Scientist: The target is the insertion element IS150 protein InsJ-like helix-turn-helix domain-containing protein.
Target sequence: MEKPTNQQYSFEIKKEVAERHRAGETAMDLAREFGLSSEQLVRAWSWKWRKGGDEALKPKPKGRPKGSVAPKPLSEEEKLRRQIARLEAENAYLKNCGT
Starting antibody, heavy (H:) and light (L:) variable domains, each numbered straight through from its first residue: VH: QVQLQQSGAELVKPGASVKLSCKASGYTFTSGLMYWVKQRPGQGLEWIGEIRPENGETNFNEKFKSKATLTVDKSSSTAYMQLSSLTSEDSAVYYCTRYVDVWYWGQGTLVTVSA VL: DIQMTQSPASLSVSVGETVTITCRASENKDGDVAWYQQKQGKSPQLLVYANAALYDGVPSRFSGSGSGTQYSLKINSLQSEDFGSYYCQHEANYILTFGGGTKLEIK

Computed backbone of the complex, before any changes:
């Protein structure tokens, strides 16, 4: 049986798991108690919650263009476009770095 | 859109202090943590410390505990880092960074300590 | 405080090769390791967090592994856009430590 690639867990479950993991419970025990597919989920939720709070565990807002958020492997054109933007930023930095 | 806008480059003398700012916009400032990172030219990254804007709690890399002071102003959604007793070892780019729904970085602030 | 020993310090490889970068913690703190890529003149970009979780939008040719004191970042079928510097970052008990970095150069 293949492991789920996008298994749905509620925000409330993610938050409880993250809180308890940060309070000292192990990822193994929490994965077992909540029937999670792996300890890695516990570690990922703990990481997100500690760094970004509740908002980091919530689903992405509806109405946000999905294509504008989910990065893909860059096309050659997009790589060049990013190089141009970087060089423009570097030029601005060098212009301001007069000392 | 989420932005972290850092203050401009600083040229300062040894022994002085400098206060760097990081103004946040486009998200709930008090949710989560704000981090500060040092990168000397041509060298790697060093974590300085973190602050929780909600309540002002901090954690520091021990190396920077007496060097850096982190504060926030919730009314202006701005995080600050003060560096004291500057030496040439403090010449570096300093970043503020924050995870929200993706990972955001400020543009960096160059501090140059020169006699 | 722990020390993170990252190796190799630099590496010159061809497109299509597989690369492994390692980080060793000086002691086991049951921490989390993240991996960052930094292009010249840009801020670091997260690749992997929580030891093995692939950050959204990062190509699947990147993978992280490890626990305890030994951690690795693997890049399969290296692409030309993968050159740059790579850093591990260990976190335990609210203390973060970066590795010394690896410069990845494409032949």
């Amino acid at each position: 049986m293949e492991k789920p690639t996008n298994q749905q867990y509620s925000f409330e479950i993610k938050k409880e798991v993250a809180e308890r993991h940060r309070a000292g419970e192990t990822a193994m025990d929490l994965a077992r108690e909540f029937g999670l597919s792996s300890e890695q989920l516990v570690r990922a939720w703990s990481w997100k919650w500690r760094k970004g709070g509740d908002e980091a565990l919530k689903p992405k807002p509806k109405g946000r263009p999905k294509g504008s958020v989910a990065p893909k492997p860059l096309s050659e054109e997009e790589k060049l476009r990013r190089q141009i933007a970087r060089l423009e930023a570097e030029n601005a930095y060098l212009k301001n770095c007069g000392t | 859109q989420v932005q972290l806008q850092q203050s401009g480059a600083e040229l300062v003398k040894p022994g002085a202090s400098v206060k760097l700012s990081c103004k946040a916009s486009g998200y709930t400032f008090t949710s989560g943590l704000m981090y500060w990172v040092k990168q000397r030219p041509g060298q790697g990254l060093e974590w300085i410390g973190e602050i929780r804007p909600e309540n002002g709690e901090t954690n520091f890399n021990e190396k920077f505990k007496s060097k850096a002071t982190l504060t926030v102003d919730k009314s202006s959604s701005t995080a600050y880092m003060q560096l004291s007793s500057l030496t040439s070892e403090d010449s570096a780019v300093y970043y503020c960074t924050r995870y929200v729904d993706v990972w955001y970085w400020g543009q960096g602030t160059l501090v140059t300590v020169s006699a | 405080d722990i020390q993170m020993t990252q190796s190799p310090a630099s590496l010159s490889v061809s497109v299509g090769e597989t690369v492994t970068i390692t980080c060793r913690a000086s002691e086991n703190k049951d921490g989390d390791v993240a991996w960052y890529q930094q292009k010249q003149g840009k801020s670091p970009q997260l690749l992997v967090y929580a030891n093995a979780a692939l950050y959204d939008g990062v190509p699947s040719r990147f993978s992280g592994s490890g626990s305890g004191t030994q951690y690795s970042l693997k890049i399969n079928s290296l692409q030309s856009e993968d050159f740059g510097s790579y850093y591990c970052q260990h976190e335990a008990n609210y203390i973060l430590t970066f590795g010394g970095g690896t410069k990845l150069e494409i032949k």
Every structure and every binding outcome discussed here is computed; none has been measured in a laboratory.
Round one swaps a residue in the third heavy-chain loop, CDR-H3: H:Y99F. How does it fare?

Colleague: It is predicted to bind about the same, so the starting design remains the incumbent. H:Y99 lies against W47, K48, K51 and A56 on the target's helices. The model gives no trustworthy placement for F99, so its contacts can't be compared. Phenylalanine keeps the aromatic ring and drops only the hydroxyl, which suggests that the hydroxyl adds little here.

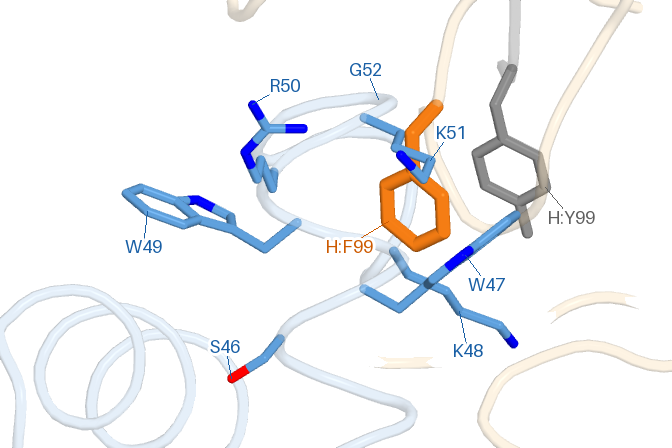
H:Y99F, with the old side chain gray, the new one orange and target residues including W47, K48 and K51 blue. These views use one predicted model apiece and draw its polar contacts as dashes; the text goes by what most predictions agree on, which may be fewer bonds.

Scientist: Next is L:A53R, in CDR-L2. What does the long, positive side chain do?

Colleague: No real change in predicted binding, and the incumbent stays. L:A53 only grazes the target's Q40 and A44. R53 reaches K60, in a target loop, resting against it and hydrogen-bonding to its backbone. The whole binder resettles, though, and H:Y35 loses its contacts with the target's K51, while H:S31 loses its hydrogen bond to the backbone of G52. The new contacts may simply be offset by the lost ones.

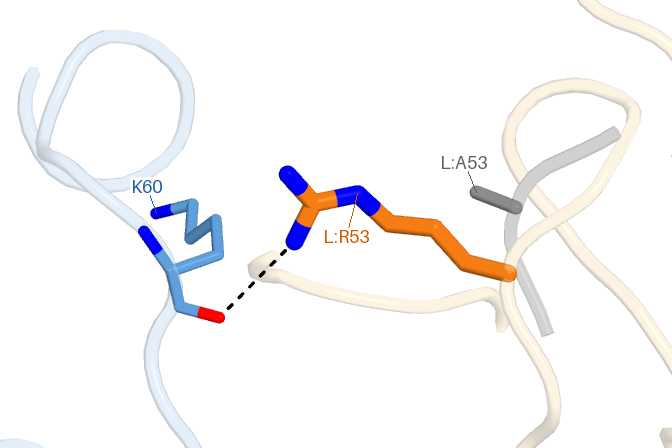
L:A53R beside the target's K60.

Scientist: The third round makes three light-chain swaps at once: L:D30K in CDR-L1, L:Y49F in the framework and L:E91Y in CDR-L3.

Colleague: Together they are predicted to bind worse, and none is kept. In the incumbent, L:D30 forms a salt bridge with the target's R43, L:E91 does so with R50 and K51, and L:Y49 rests against A44, W47 and K48. None of the three replacements is placed reliably. Removing two acids that face basic residues is a likely part of the problem, but the round can't divide the blame.

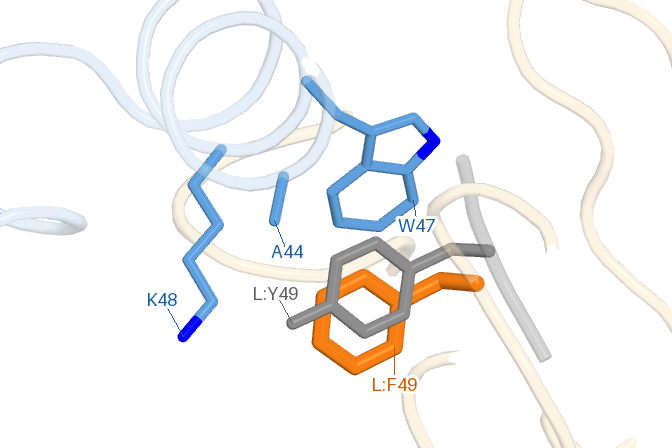
L:Y49F, one of the three swaps, near the target's A44, W47 and K48.

Scientist: Now H:Y35E, in CDR-H1. The incumbent's tyrosine hydrogen-bonds to the target's K51 and rests against it. What does glutamate do?

Colleague: It is predicted to bind far better and becomes the new incumbent. E35 forms a salt bridge with K51, and opposite charges probably suit this spot. There is some reshuffling: H:R52 now hydrogen-bonds to the backbone of the target's R50, while L:E91 gives up its own salt bridge with K51.

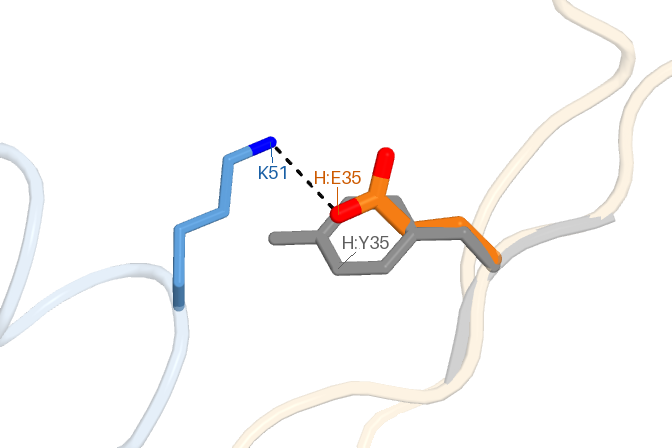
H:Y35E beside the target's K51.

Scientist: With E35 in place, the fifth round combines H:L33N in CDR-H1, H:W103Q in CDR-H3 and L:Y94D in CDR-L3.

Colleague: The trio is predicted to bind better, and all three swaps carry forward. H:L33 rests against the target's R50; N33 instead hydrogen-bonds to R50's backbone, and the backbone-to-backbone bond with K51 survives. H:W103 lies against W47 and K51, whereas Q103 just grazes W47. L:Y94 touches R50 and hydrogen-bonds to the backbone of R22; D94 forms salt bridges with both arginines. That added acid between two arginines is a plausible source of the gain, but the swaps come together and the binder also shifts, so no single one earns the credit.

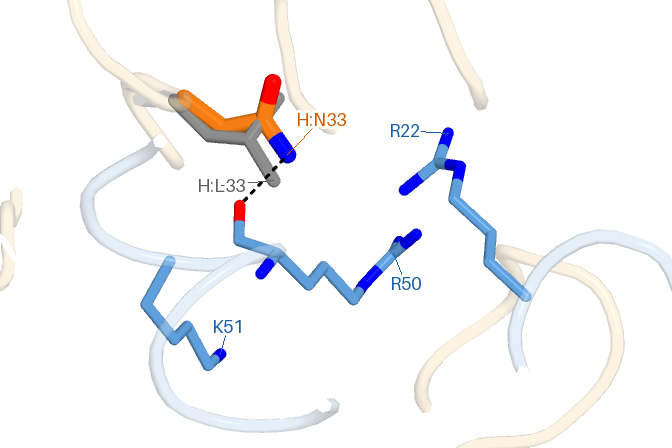
H:L33N, one of the three swaps, near the target's R22, R50 and K51.

Scientist: Then L:G31R, in CDR-L1, where the glycine's backbone hydrogen-bonds to the target's R43.

Colleague: Predicted binding hardly moves, so G31 stays. R31 loses that backbone bond and makes only slight contact with R43. Two positive side chains have no attraction to offer each other, which may be why nothing is gained. Elsewhere, L:D56 loses a salt bridge with the target's R64.

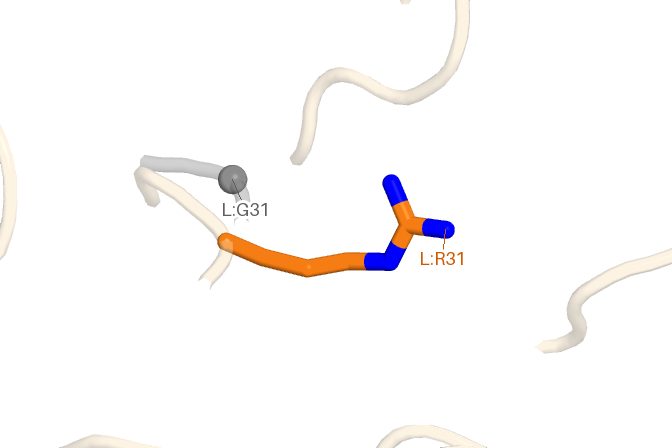
L:G31R, with no target residue close enough to be drawn.

Scientist: The seventh round is L:Y55E, in CDR-L2. Does that residue touch the target at all?

Colleague: Not steadily, before or after, yet the swap is predicted to bind better and is carried forward. The binder shifts: H:D101 gains a salt bridge with the target's K60 and L:A50 now rests against W47, while L:G31 and L:D56 lose their bonds to R43 and R64. Contacts at position 55 itself don't explain the result. An extra negative charge may help from a distance, since the target is rich in lysine and arginine.

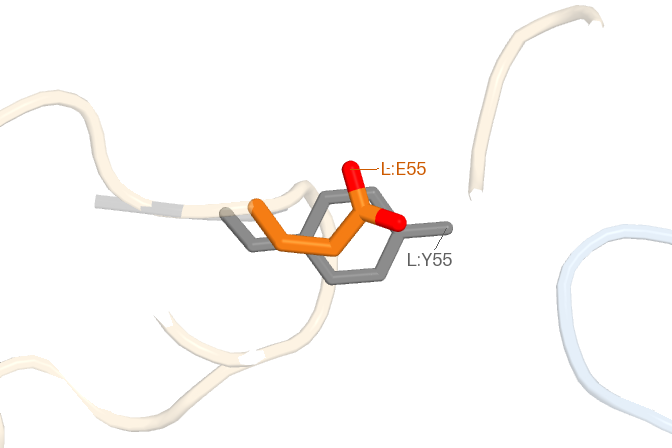
L:Y55E, with no target residue close enough to be drawn.

Scientist: Against that incumbent come H:Y99A and H:D101Y, both in CDR-H3, plus L:Y49G in the framework.

Colleague: This combination is predicted to bind far worse, and the incumbent stands. H:Y99 covers W47, K48, K51 and A56; A99 keeps only K51. H:D101 has its salt bridge with K60, while Y101 merely lies against K60 and P61. L:Y49 loses everything when it becomes glycine. Two aromatic rings and one acid disappear together, which probably explains the size of the drop, though not each swap's share.

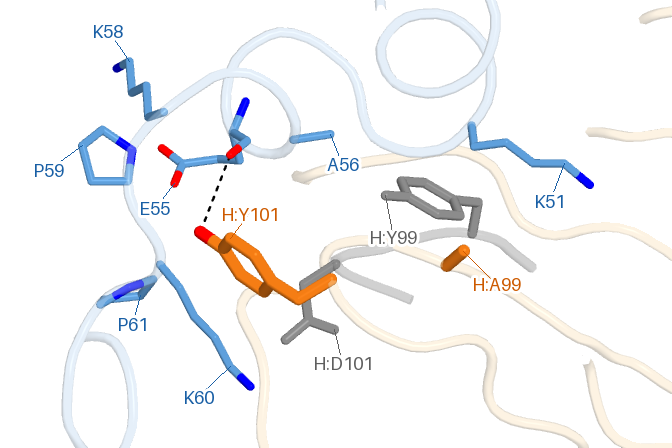
H:Y99A and H:D101Y near target residues including K51, A56, K60 and P61.

Scientist: What about H:R52Y, in CDR-H2?

Colleague: It comes out about level in predicted binding, so R52 remains. The arginine only brushes the target's R50. Y52 hydrogen-bonds to R50's backbone and spreads over P71, K72 and P73. Meanwhile H:N33 loses its hydrogen bond to R50's backbone, and H:E35 and H:D101 lose some contact with K51 and K60. Gains and losses seem to cancel.

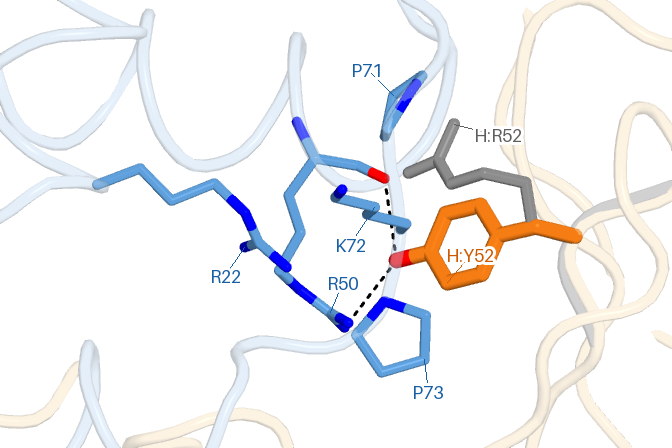
H:R52Y near the target's R50, P71, K72 and P73.

Scientist: Round ten puts the original residue back at a position already changed: H:E35Y.

Colleague: The predictions barely separate the two, and the incumbent keeps E35. Y35 still rests against the target's K51 but trades the salt bridge for a hydrogen bond to R50. In this version L:E91 bridges to K51 instead of R22, which may make up for the missing charge. So the large gain first seen with glutamate depends on the surrounding design.

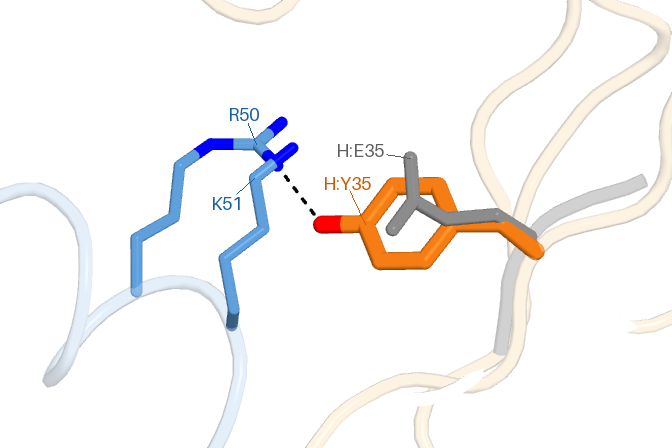
H:E35Y beside the target's R50 and K51.

Scientist: Next door is H:G32L, also in CDR-H1. Glycine there only skims K51, G52 and G53.

Colleague: Again, no clear difference in predicted binding, and glycine stays. L32 rests against G52, but H:S31 and H:N33 lose their hydrogen bonds to the target's backbone around R50 to G52. L:D56 gains a salt bridge with K60. The extra greasy contact seems to buy nothing overall.

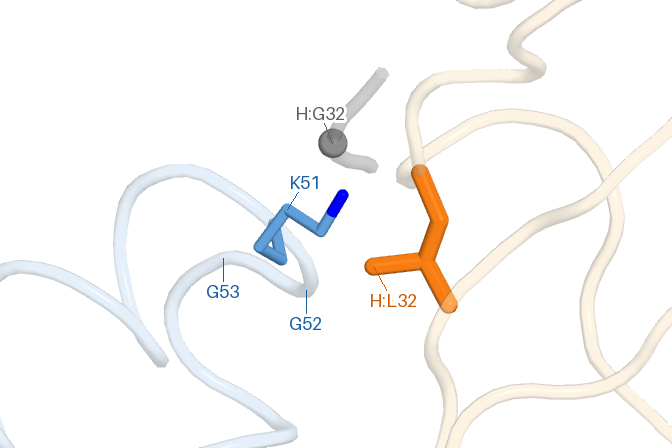
H:G32L near the target's K51, G52 and G53.

Scientist: Back to the light-chain framework, with a single swap this time: L:Y49W.

Colleague: It is predicted to bind worse, so the tyrosine is kept. W49 touches the same A44, W47 and K48, so the local contact list doesn't explain the loss. The binder does shift, and salt bridges from H:D101 to K60 and from L:E91 to R22 disappear. Tryptophan's greater bulk may be what forces that move.

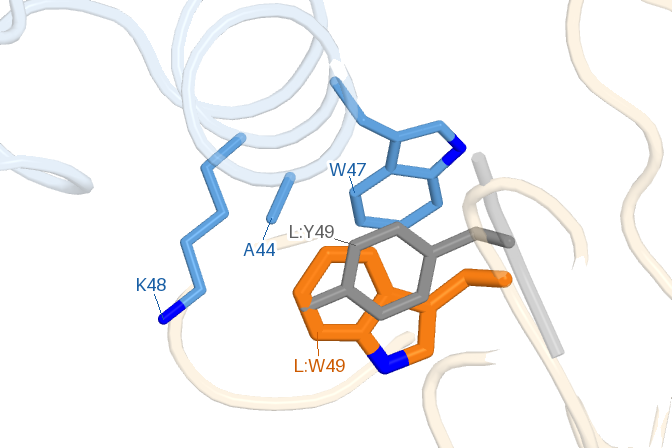
L:Y49W against the target's A44, W47 and K48.

Scientist: And the smaller option at the same place, L:Y49T?

Colleague: Also worse, by prediction, and also dropped. T49 keeps W47 but loses A44 and K48, and the salt bridge between H:D101 and K60 goes as well. Threonine is probably too small, and lacks the ring, to cover this patch.

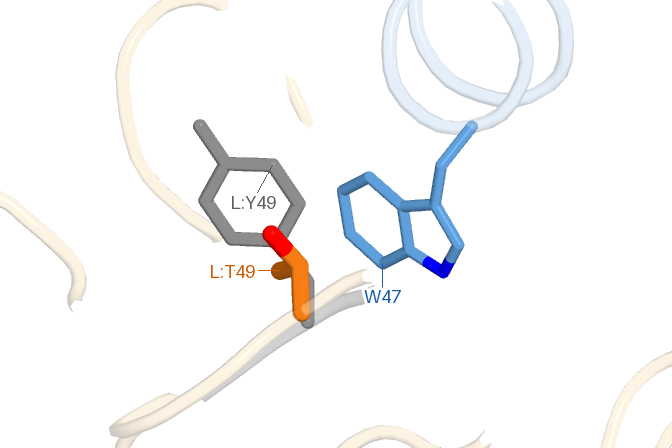
L:Y49T beside the target's W47.

Scientist: Round fourteen groups H:S31Y and H:G32E, in CDR-H1, with L:D94S in CDR-L3.

Colleague: As a set they are predicted to bind worse, and the incumbent holds. H:S31 hydrogen-bonds to the backbone of G52 and touches E55; Y31 finds no steady contact. E32 rests against G52. L:D94 has salt bridges with R22 and R50, and S94 has none. Losing that charge is a reasonable suspect, but the round doesn't isolate it.

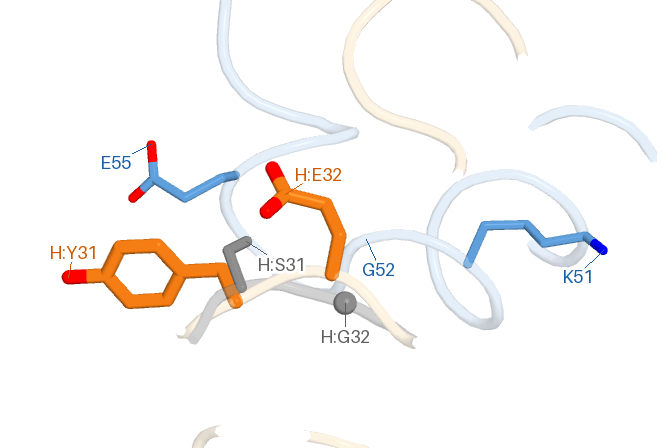
H:S31Y and H:G32E near the target's K51, G52 and E55.

Scientist: The following round is all light chain: L:A53K in CDR-L2, with L:E91Q and L:L96S in CDR-L3.

Colleague: Worse again in predicted binding, so nothing changes. K53 settles against Q40 and A44. E91 gives up salt bridges with R22 and R50, and Q91 has only a hydrogen bond to K51. L96, which just grazes R50 and K51, becomes a serine with no steady contact. Neutralizing E91 beside arginines probably hurts, though the other two swaps may contribute.

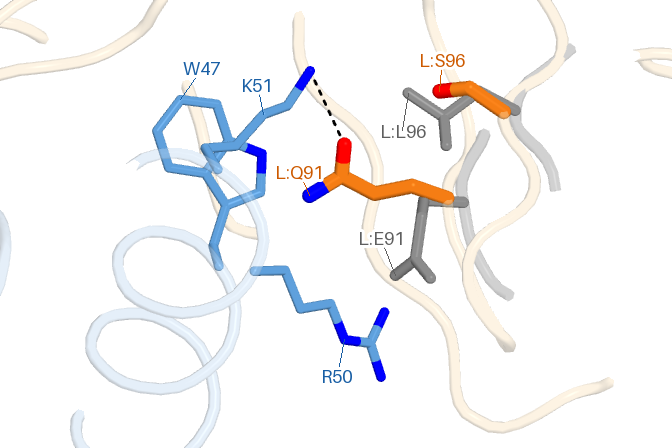
L:E91Q and L:L96S near the target's W47, R50 and K51.

Scientist: Then H:Y99I, L:Y49L and L:N51Q, in CDR-H3, the framework and CDR-L2. Can greasy, non-aromatic side chains hold the same surface?

Colleague: The set is predicted to bind far worse and is not adopted. I99 still lies against W47 and K51 but loses K48 and A56. L49 touches the same three residues as the tyrosine, and Q51 only skims R43, much as N51 does. Elsewhere, L:A50 loses its backbone hydrogen bond to Q40. The loss of two aromatic rings is the likeliest common thread, but it remains an inference from a combined round.

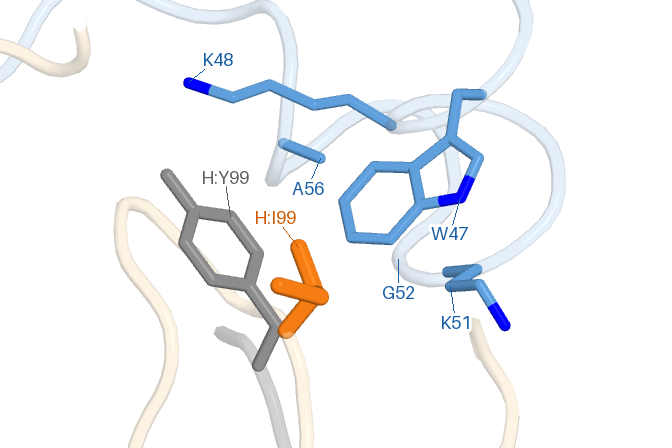
H:Y99I near the target's W47, K48, K51, G52 and A56.

Scientist: That was the last round. Which design stands?

Colleague: The incumbent from the L:Y55E round. It carries H:L33N, H:Y35E, H:W103Q, L:Y55E and L:Y94D, and is predicted to bind far better than the starting antibody.
Final design, heavy and light chains: VH: QVQLQQSGAELVKPGASVKLSCKASGYTFTSGNMEWVKQRPGQGLEWIGEIRPENGETNFNEKFKSKATLTVDKSSSTAYMQLSSLTSEDSAVYYCTRYVDVQYWGQGTLVTVSA VL: DIQMTQSPASLSVSVGETVTITCRASENKDGDVAWYQQKQGKSPQLLVYANAALEDGVPSRFSGSGSGTQYSLKINSLQSEDFGSYYCQHEANDILTFGGGTKLEIK

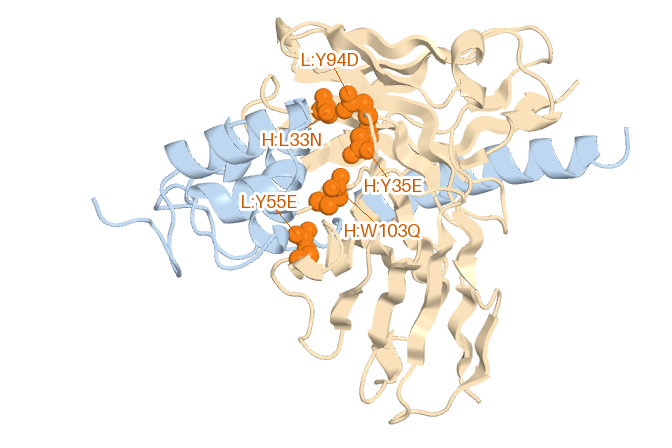
The whole final complex, with the target pale blue, the binder pale orange and the side chains that differ from the start as orange spheres.

Scientist: So what does this target want from a binder?

Colleague: The predictions favor aromatic rings in the middle and acids around them. L:49, facing A44, W47 and K48, should stay tyrosine: tryptophan and threonine each do worse alone, and every combination that changes it does worse too. H:99, facing W47, K48, K51 and A56, wants a ring. Phenylalanine matches tyrosine, while alanine and isoleucine appear only in much weaker combinations.

Around that core, the target's basic residues call for negative side chains. L:D30 pairs with R43, L:E91 and L:D94 with R22 and R50, and H:D101 with K60. Combinations that remove any of these acids are predicted to bind worse, though none is tested alone. L:Y55E helps by itself without touching the target. At H:35, glutamate brings a large gain early on, but tyrosine does about as well in the final design, so that acid is useful rather than essential.

As for what to avoid, don't trade the acids for neutral or positive residues, and don't expect added positive charge to help: arginine at L:31 or L:53 gains nothing. New contacts aren't enough either, since H:R52Y and H:G32L both add some without any predicted benefit.